Interviewer: The target is a DUF448 domain-containing protein from Actinomycetota, possibly one domain of a longer chain. Its sequence: MAKTKSPAQRTCIGCREVKPKKHLIRIVRTPERDIIVDPTGKANGRGAYVCPSRACLTAATKSGRLAKALDTEIAKETLERIIDDVQVLLGDKGTK
The binder is a nanobody, and its starting sequence: EVQLVESGGGLVQAGGSLRLSCVASGITLSNIALAWYRQPPGNERDWVATIVRGSIAYADSVKGRFTVSRDNAKNTLYLQMNSLEPEDTATYYCWDFKNEIWGQGTLVTVSS

Predicted starting complex, target first:
Amino acid sequence: MAKTKSPAQRTCIGCREVKPKKHLIRIVRTPERDIIVDPTGKANGRGAYVCPSRACLTAATKSGRLAKALDTEIAKETLERIIDDVQVLLGDKGTK
Amino acid sequence: EVQLVESGGGLVQAGGSLRLSCVASGITLSNIALAWYRQPPGNERDWVATIVRGSIAYADSVKGRFTVSRDNAKNTLYLQMNSLEPEDTATYYCWDFKNEIWGQGTLVTVSS
């Protein structure tokens, strides 16, 4: 019995590389049309994935890639909130 | 170090309400990511809700009935549970994503 289940993989919308889903941060558009950061991966909705790095977060949010991946327009204020929320998960908030 | 202490559990009749508290020490709630999970008797822990600074999400099974809020002056995260059903019976836990710490849990029992 050699049933092997490969880890689920997703493409980072920042660097465009395929990574194990568990190594990526999920940003989700919920059925209520909220756009939120979802570290559990369990929230309902359409997901987009980004590496836990500042470079990939910047690429994902400046290029319009997140809006395209979530199939929705995203206000500037919402993008700024999402950047702040992801930075909490990166653990570098308030460091210095 | 970070510590999380849940409280507010108890016995309640179906249709009733409870408010759970999760008091954090060693960290300020305005800059943390926390989740509520619950573990029904004899089952695995299930996700209930998440708050990541400005992002809040709920499991479909509790949406519309449960509300997460916080009181930064008390460094406390709340879970307001309304319209409780027997299926909500569980030990409820806080989880801190950054430090990967669970609280001790608080038991909620919903009787019919």
């Amino acid at each position: 019995m050699a049933k092997t289940k490969s880890p689920a993989q997703r493409t980072c919308i920042g660097c465009r590389e395929v990574k194990p889903k568990k190594h990526l941060i999920r940003i989700v558009r919920t059925p209520e049309r909220d756009i939120i950061v979802d570290p559990t991966g369990k929230a309902n909705g359409r997901g987009a994935y980004v590496c836990p790095s500042r470079a990939c977060l910047t690429a994902a949010t400046k290029s319009g890639r997140l809006a395209k991946a979530l199939d929705t327009e995203i206000a500037k204020e919402t993008l700024e909130r999402i950047i702040d929320d992801v930075q909490v998960l990166l653990g570098d908030k308030g460091t210095k | 170090e970070v510590q999380l202490v849940e409280s507010g559990g108890g016995l309640v009749q179906a249709g009733g309400s409870l408010r759970l508290s999760c008091v954090a020490s060693g960290i300020t709630l305005s800059n943390i990511a926390l989740a509520w999970y619950r573990q029904p008797p004899g089952n695995e822990r299930d996700w209930v809700a998440t708050i990541v600074r400005g992002s809040i999400a709920y499991a479909d099974s509790v949406k519309g009935r449960f509300t997460v809020s916080r009181d930064n002056a008390k460094n406390t995260l709340y879970l307001q549970m309304n319209s409780l059903e027997p299926e909500d019976t569980a030990t409820y836990y806080c989880w801190d994503f950054k430090n990967e710490i669970w609280g001790q849990g608080t038991l909620v029992t919903v009787s019919s």
The structures and binding effects discussed here are all computed predictions; none has been measured. Trial 1 combines Arg53→Gly and Phe97→His. What do the old residues touch?

Designer: Counting sequentially along each chain, Arg53 sits in the binder's CDR2 and lies against the target's Asp84 and Val88. Phe97, in CDR3, rests on the target's Pro39 and Thr40. By the score the pair is about level with the starting design, which remains the current lead. Gly53 only grazes Asp85, while His97 keeps Pro39 but not Thr40. The binder's Val52 also picks up Val88. That small gain may help offset the lost contacts, though this is only an inference.

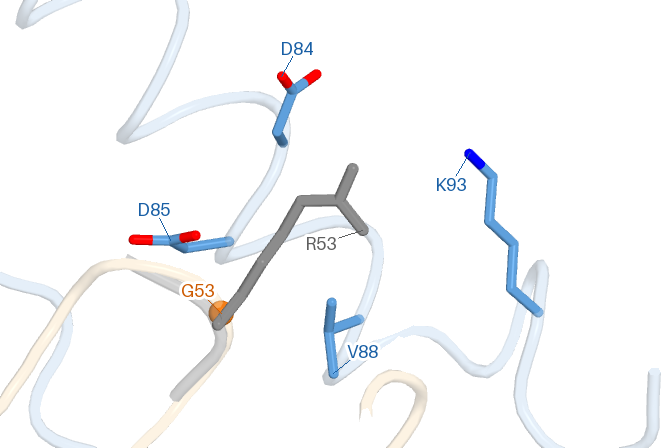
Arg53→Gly in close-up, with the old side chain in gray, the new residue in orange and the target's Asp84, Asp85, Val88 and Lys93 in blue. Throughout, dashed lines are the polar contacts of just the one model drawn; a bond that most other predictions lack is treated as absent in the text.

Interviewer: Trial 2 goes back to the starting design and makes Asn31→Lys in CDR1 and Lys98→Ile in CDR3. What is there beforehand?

Designer: Very little. Asn31 lightly brushes the target's Val88, and Lys98 does the same to Gly91. The double mutant is superior by the score and becomes the current lead, so Lys31 and Ile98 are carried forward. Lys31 still only brushes Val88, but Ile98 now sits firmly against it, and the binder's Arg53 gains contact with Asp85. A greasy isoleucine plausibly suits a greasy valine better than a charged lysine does, although the two mutations aren't separated here.

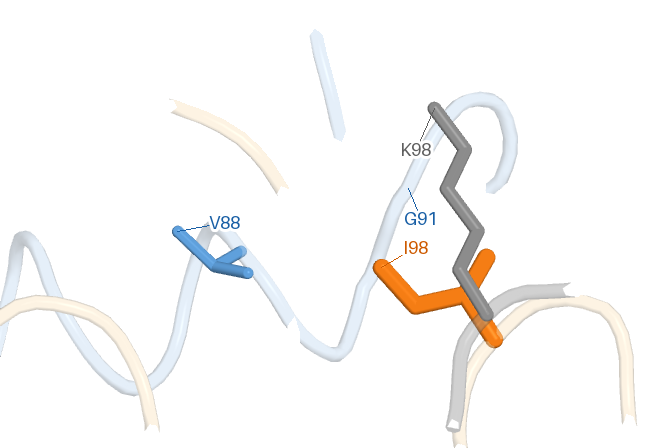
Lys98→Ile in close-up, with the target's Val88 and Gly91.

Interviewer: Trial 3 puts Ser30→Asn in CDR1 together with Phe97→Trp. How does the larger ring fare?

Designer: Ser30 has only slight contact with Val88, whereas Phe97 covers Pro39 and Thr40. This pair is expected to reduce affinity, so the current lead stands. Asn30 changes little. Trp97 hydrogen-bonds to the backbone of Pro39 and reaches Leu89, but it leaves Thr40, as does the binder's Trp47; Thr50 moves onto Thr40 instead. The bigger ring may disturb the packing around it by more than its new hydrogen bond repays.

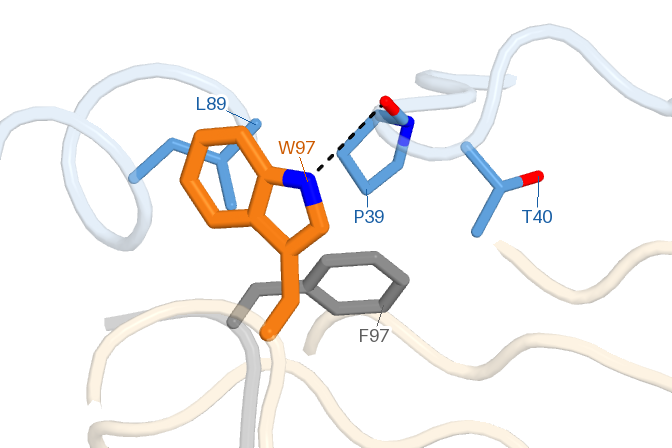
Phe97→Trp in close-up, with the target's Pro39, Thr40 and Leu89.

Interviewer: Trial 4 stays within CDR2: Arg53→Lys and Ser55→Arg. What does Ser55 do in the current lead?

Designer: A great deal for a small residue. It nestles against the target's Ile36 and Val37, its side chain hydrogen-bonds to Val37's backbone and to Arg81 and Asp85, and its own backbone makes another hydrogen bond to Asp85. Arg53, for its part, pairs its charge with Asp84 and Asp85 and touches Val88.

The double mutant is far inferior by the score and is dropped. Lys53 keeps the salt bridge with Asp84 but not the one with Asp85. Arg55 forms a salt bridge with Asp85, yet it gives up Val37 and puts its positive charge close to the target's Arg81. The neighboring Gly54 also loses its backbone hydrogen bond to Asp85. Repulsion between the two arginines is a likely contributor.

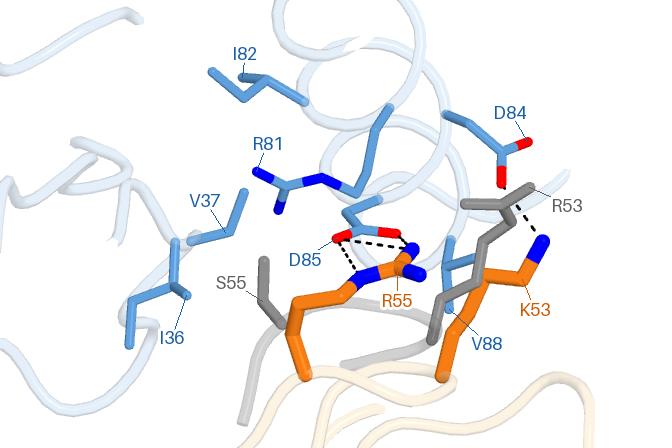
Ser55→Arg and Arg53→Lys in close-up, with the target's Ile36, Val37, Arg81, Ile82, Asp84, Asp85 and Val88.

Interviewer: Trial 5 makes position 55 smaller instead, with Ser55→Gly, and adds Phe97→Tyr.

Designer: So it alters the serine with that hydrogen-bond network and the phenylalanine lying on Pro39 and Thr40. Predicted affinity falls steeply, and the current lead is kept. The model offers no trustworthy placement for this variant, so its new contacts can't be read. What is certain is that glycine has no side chain with which to replace serine's hydrogen bonds, and that may be much of the problem. The tyrosine's share is unknown.

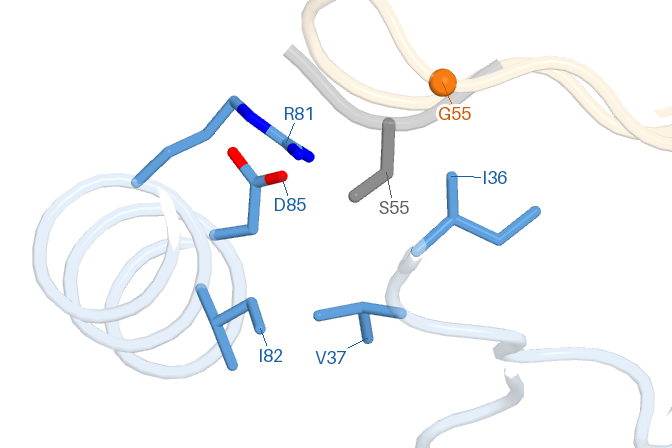
Ser55→Gly in close-up, with the target's Ile36, Val37, Arg81, Ile82 and Asp85.

Interviewer: Trial 6 brings in two aromatic residues, Ser30→Phe and Arg53→Tyr.

Designer: Ser30 makes only passing contact with Val88, while Arg53 has its salt bridges to Asp84 and Asp85 and its contact with Val88. The pair is far inferior by the score and goes no further. Again the predicted placement is too uncertain to interpret. One possibility is that phenylalanine is simply too bulky where a small serine sits, but the trial can't separate it from Tyr53.

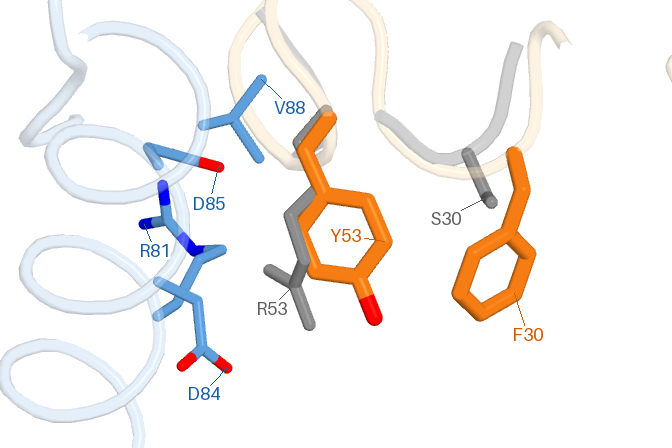
Arg53→Tyr and Ser30→Phe in close-up, with the target's Arg81, Asp84, Asp85 and Val88.

Interviewer: Trial 7 looks gentler: Ala33→Leu in CDR1 and Ala57→Ser in CDR2.

Designer: Both alanines have only light contacts, Ala33 with Val88 and Leu89, and Ala57 with Ile36 and Ala43. Even so, the mutations together are expected to reduce affinity greatly, and the current lead is unchanged. No reliable interface emerges for the variant. Leucine's extra bulk at position 33 may not fit, though that is an inference from size alone.

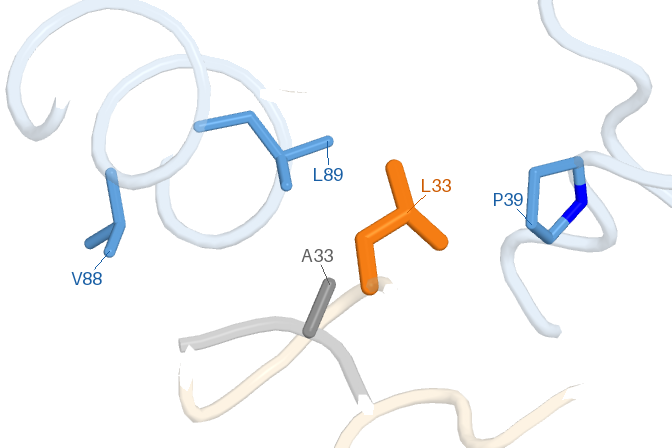
Ala33→Leu in close-up, with the target's Pro39, Val88 and Leu89.

Interviewer: Trial 8 returns to two familiar positions, with Ser55→Tyr and Phe97→Thr.

Designer: At stake are Ser55's hydrogen bonds to Val37, Arg81 and Asp85, and Phe97's cover over Pro39 and Thr40. The result is far inferior by the score, so neither mutation is kept. The binding arrangement can't be modelled with confidence. Tyrosine does carry a hydroxyl, but it is much larger than serine, and size may be what rules it out. Threonine also lacks the phenylalanine's broad ring.

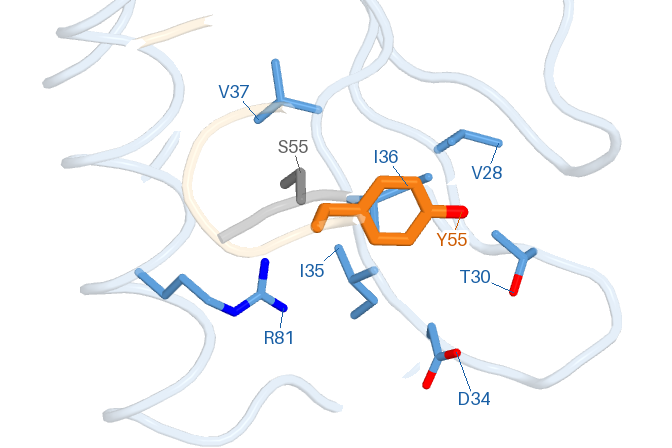
Ser55→Tyr, laid onto the earlier design's pose, with the target's Val28, Thr30, Asp34, Ile35, Ile36, Val37 and Arg81.

Interviewer: Trial 9 changes neighbors in CDR3: Phe97→Ser and Ile98→Trp.

Designer: Phe97 lies on Pro39 and Thr40, and Ile98 on Val88. Together the replacements are expected to cut affinity sharply, and the current lead holds. Ser97 merely grazes Pro39 and Leu89. Trp98 leaves Val88 for Gly91, Asp92 and Lys93. Ala33 and Thr50 of the binder gain contact with Pro39 and Thr40 respectively, but apparently not enough to compensate. A small, polar serine is a poor stand-in for an aromatic ring, which probably matters here.

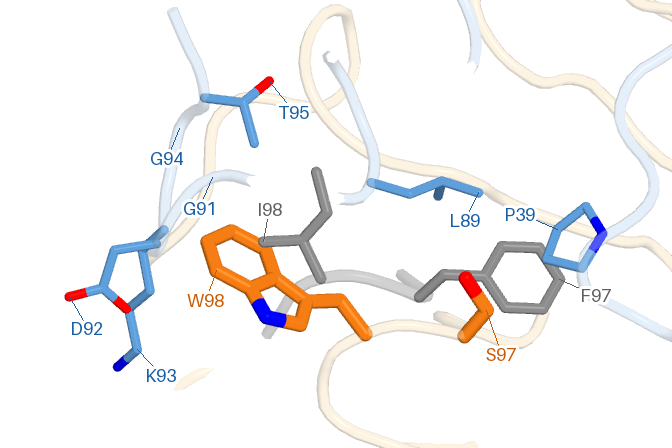
Ile98→Trp and Phe97→Ser in close-up, with the target's Pro39, Leu89, Gly91, Asp92, Lys93, Gly94 and Thr95.

Interviewer: Trial 10 restores the original residue at position 31, Lys31→Asn, and adds Ile56→Thr in CDR2.

Designer: Lys31 just reaches Val88, and Ile56 just reaches Ile36. The variant is inferior by the score, so Lys31 and Ile56 stay. Asn31 and Thr56 make the same faint contacts as the residues they replace, so the contacts don't explain the drop, and nothing here says which mutation causes it.

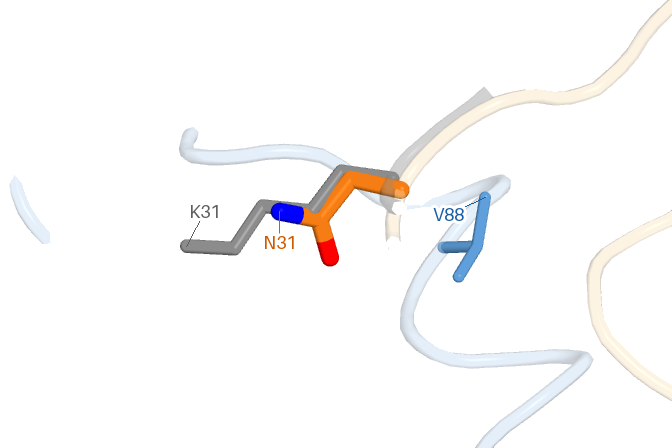
Lys31→Asn in close-up, with the target's Val88.

Interviewer: Trial 11 pairs Ser30→Asn with Arg53→Gly, each seen before in other company.

Designer: Ser30 has its slight touch on Val88. Arg53 looks far busier, with salt bridges to Asp84 and Asp85 and contact with Val88. Yet the pair is expected to enhance affinity, and it becomes the current lead, now carrying Asn30, Lys31, Gly53 and Ile98. Asn30 has no steady contact with the target, and Gly53 only skims Asp85. The visible contacts therefore don't account for the gain. They do show that a salt bridge in the model is no guarantee of a better score.

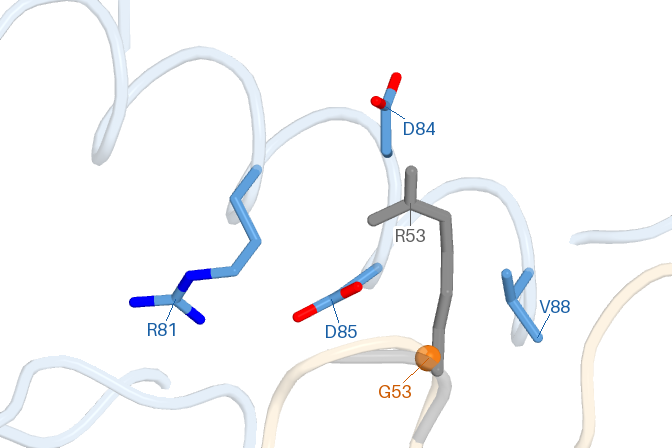
Arg53→Gly in close-up, with the target's Arg81, Asp84, Asp85 and Val88.

Interviewer: Trial 12 builds on that with Val52→Asn and Ser55→Leu, both in CDR2.

Designer: Val52 is a hub, touching Pro39, Asp85, Val88 and Leu89, and Ser55 still has its full hydrogen-bond network. The double mutant is far inferior by the score and is set aside. Its pose is too unsure to yield contacts. Leucine can't make serine's side-chain hydrogen bonds, a probable factor, while polar Asn52 may also suit its greasy neighbors poorly.

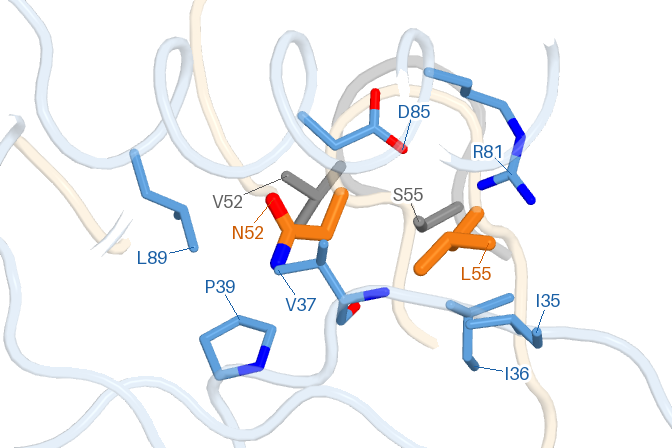
Val52→Asn and Ser55→Leu, laid onto the earlier design's pose, with the target's Ile35, Ile36, Val37, Pro39, Arg81, Asp85 and Leu89.

Interviewer: Trial 13 tries Ala33→Asp with Ser55→Met.

Designer: That affects Ala33's light contact with Val88 and Leu89, along with Ser55's bonds to Val37, Arg81 and Asp85. Predicted affinity drops by a wide margin, and the current lead survives. No dependable contacts can be listed. Aspartate brings a charge close to two greasy residues, and methionine is longer and far less polar than serine; either could be to blame.

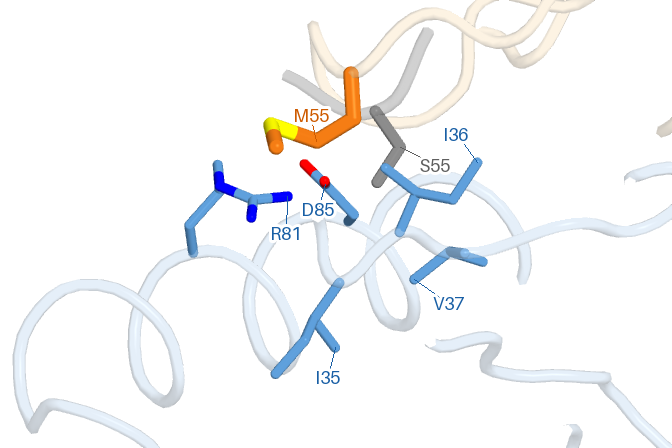
Ser55→Met, laid onto the earlier design's pose, with the target's Ile35, Ile36, Val37, Arg81 and Asp85.

Interviewer: Trial 14 keeps the Ser55→Leu idea but partners it with Val52→Tyr.

Designer: The same two residues are at issue as in trial 12: Val52 against Pro39, Asp85, Val88 and Leu89, and Ser55 with its hydrogen bonds. This version too is far inferior by the score, and it isn't adopted. The model doesn't settle on a believable interface. The loss of serine's polar group is again a plausible cause, with tyrosine's size a second suspect.

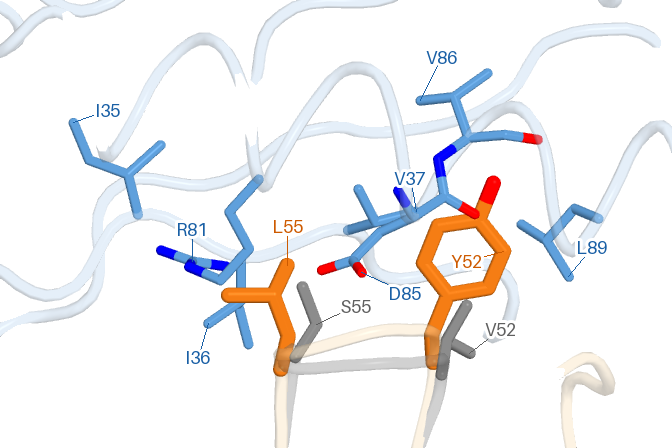
Val52→Tyr and Ser55→Leu, laid onto the earlier design's pose, with the target's Ile35, Ile36, Val37, Arg81, Asp85, Val86 and Leu89.

Interviewer: Trial 15 combines Ser55→Lys and Phe97→Leu.

Designer: Ser55 has its network, and Phe97 its place on Pro39 and Thr40. The mutations are expected to reduce affinity severely, leaving the current lead in place. Here the contacts can be read: Lys55 touches Ile36 and Arg81 but makes none of serine's hydrogen bonds, and Gly54 loses its own to Asp85. Leu97 keeps Pro39 and lets go of Thr40. As with Arg55, a positive charge near the target's Arg81 is likely unfavorable.

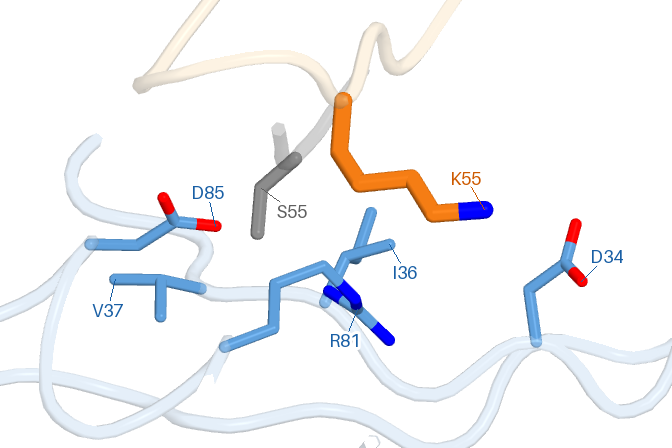
Ser55→Lys in close-up, with the target's Asp34, Ile36, Val37, Arg81 and Asp85.

Interviewer: Trial 16 repeats Ala33→Leu, now with Gly53→Met.

Designer: Ala33 lightly meets Val88 and Leu89, and Gly53 skims Asp85. The pair is far inferior by the score, so both small residues remain. The predicted pose can't be trusted in detail. Both replacements add bulk where there was little, which may be the difficulty, but their effects aren't separated.

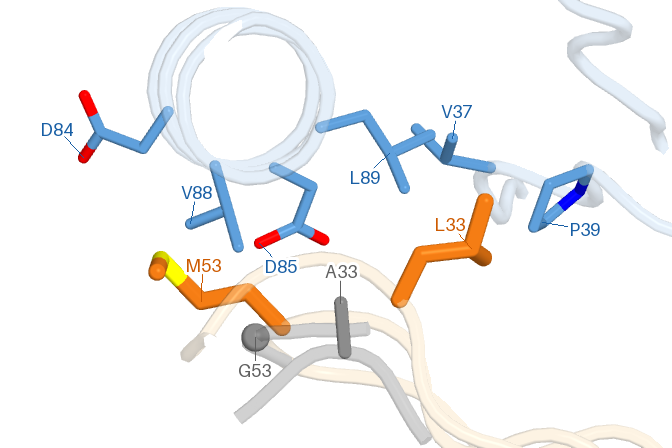
Ala33→Leu and Gly53→Met, laid onto the earlier design's pose, with the target's Val37, Pro39, Asp84, Asp85, Val88 and Leu89.

Interviewer: Trial 17 is the last: Ile32→Val in CDR1 and Ser55→Asp.

Designer: Ile32 only brushes Val88, while Ser55 holds Val37, Arg81 and Asp85. A large loss of affinity is predicted, and the current lead stays put. No firm contacts emerge. Aspartate might attract Arg81, but it also brings a negative charge near the target's Asp85, and that repulsion may weigh against it.

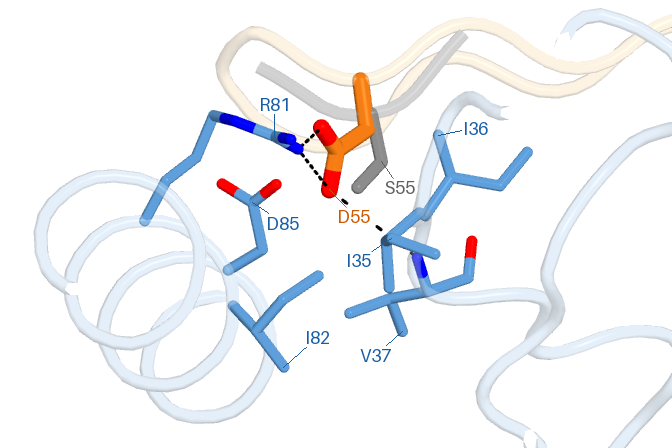
Ser55→Asp in close-up, with the target's Ile35, Ile36, Val37, Arg81, Ile82 and Asp85.

Interviewer: Which design finishes on top?

Designer: The one from trial 11, with Ser30→Asn, Asn31→Lys, Arg53→Gly and Lys98→Ile relative to the start. It is far superior to the starting design by the score, and its interface is predicted with confidence. Its sequence: EVQLVESGGGLVQAGGSLRLSCVASGITLNKIALAWYRQPPGNERDWVATIVGGSIAYADSVKGRFTVSRDNAKNTLYLQMNSLEPEDTATYYCWDFINEIWGQGTLVTVSS

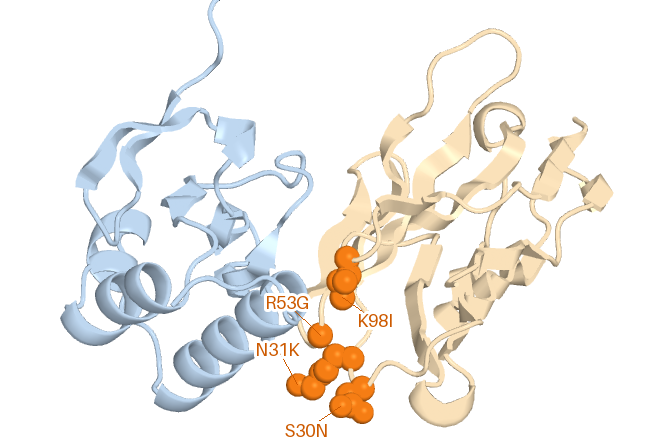
The whole final complex, with the target in pale blue, the binder in pale orange and the side chains that differ from the start as orange spheres.

Interviewer: What does this target want from a binder?

Designer: The predictions favor a small, hydrogen-bonding serine at position 55, serving Val37, Arg81 and Asp85. Seven replacements there all score far lower, though always alongside another mutation. Avoid positive charge in particular, because Arg81 is close.

At position 97 they favor an aromatic ring over Pro39 and Thr40. Phenylalanine is the safest choice; histidine comes out level in its one pairing, and the other replacements sit in losing pairs. Position 98 suits a greasy, mid-sized residue against Val88, as isoleucine is.

Val52 joins Pro39, Asp85, Val88 and Leu89, and is best left greasy and compact, though its replacements were tried only alongside Ser55→Leu. Position 33 appears to want something as small as alanine. At position 53, glycine serves well despite giving up salt bridges, while lysine, tyrosine and methionine appear only in losing pairs. Lys31 is worth keeping, on less certain evidence.

The untested supports deserve respect too: Trp47 on Lys42 and Ala43, Thr50 on Pro39, Gly54's backbone bond to Asp85, Asp60's hydrogen bond to Asn44, and Lys63's salt bridge with Glu32.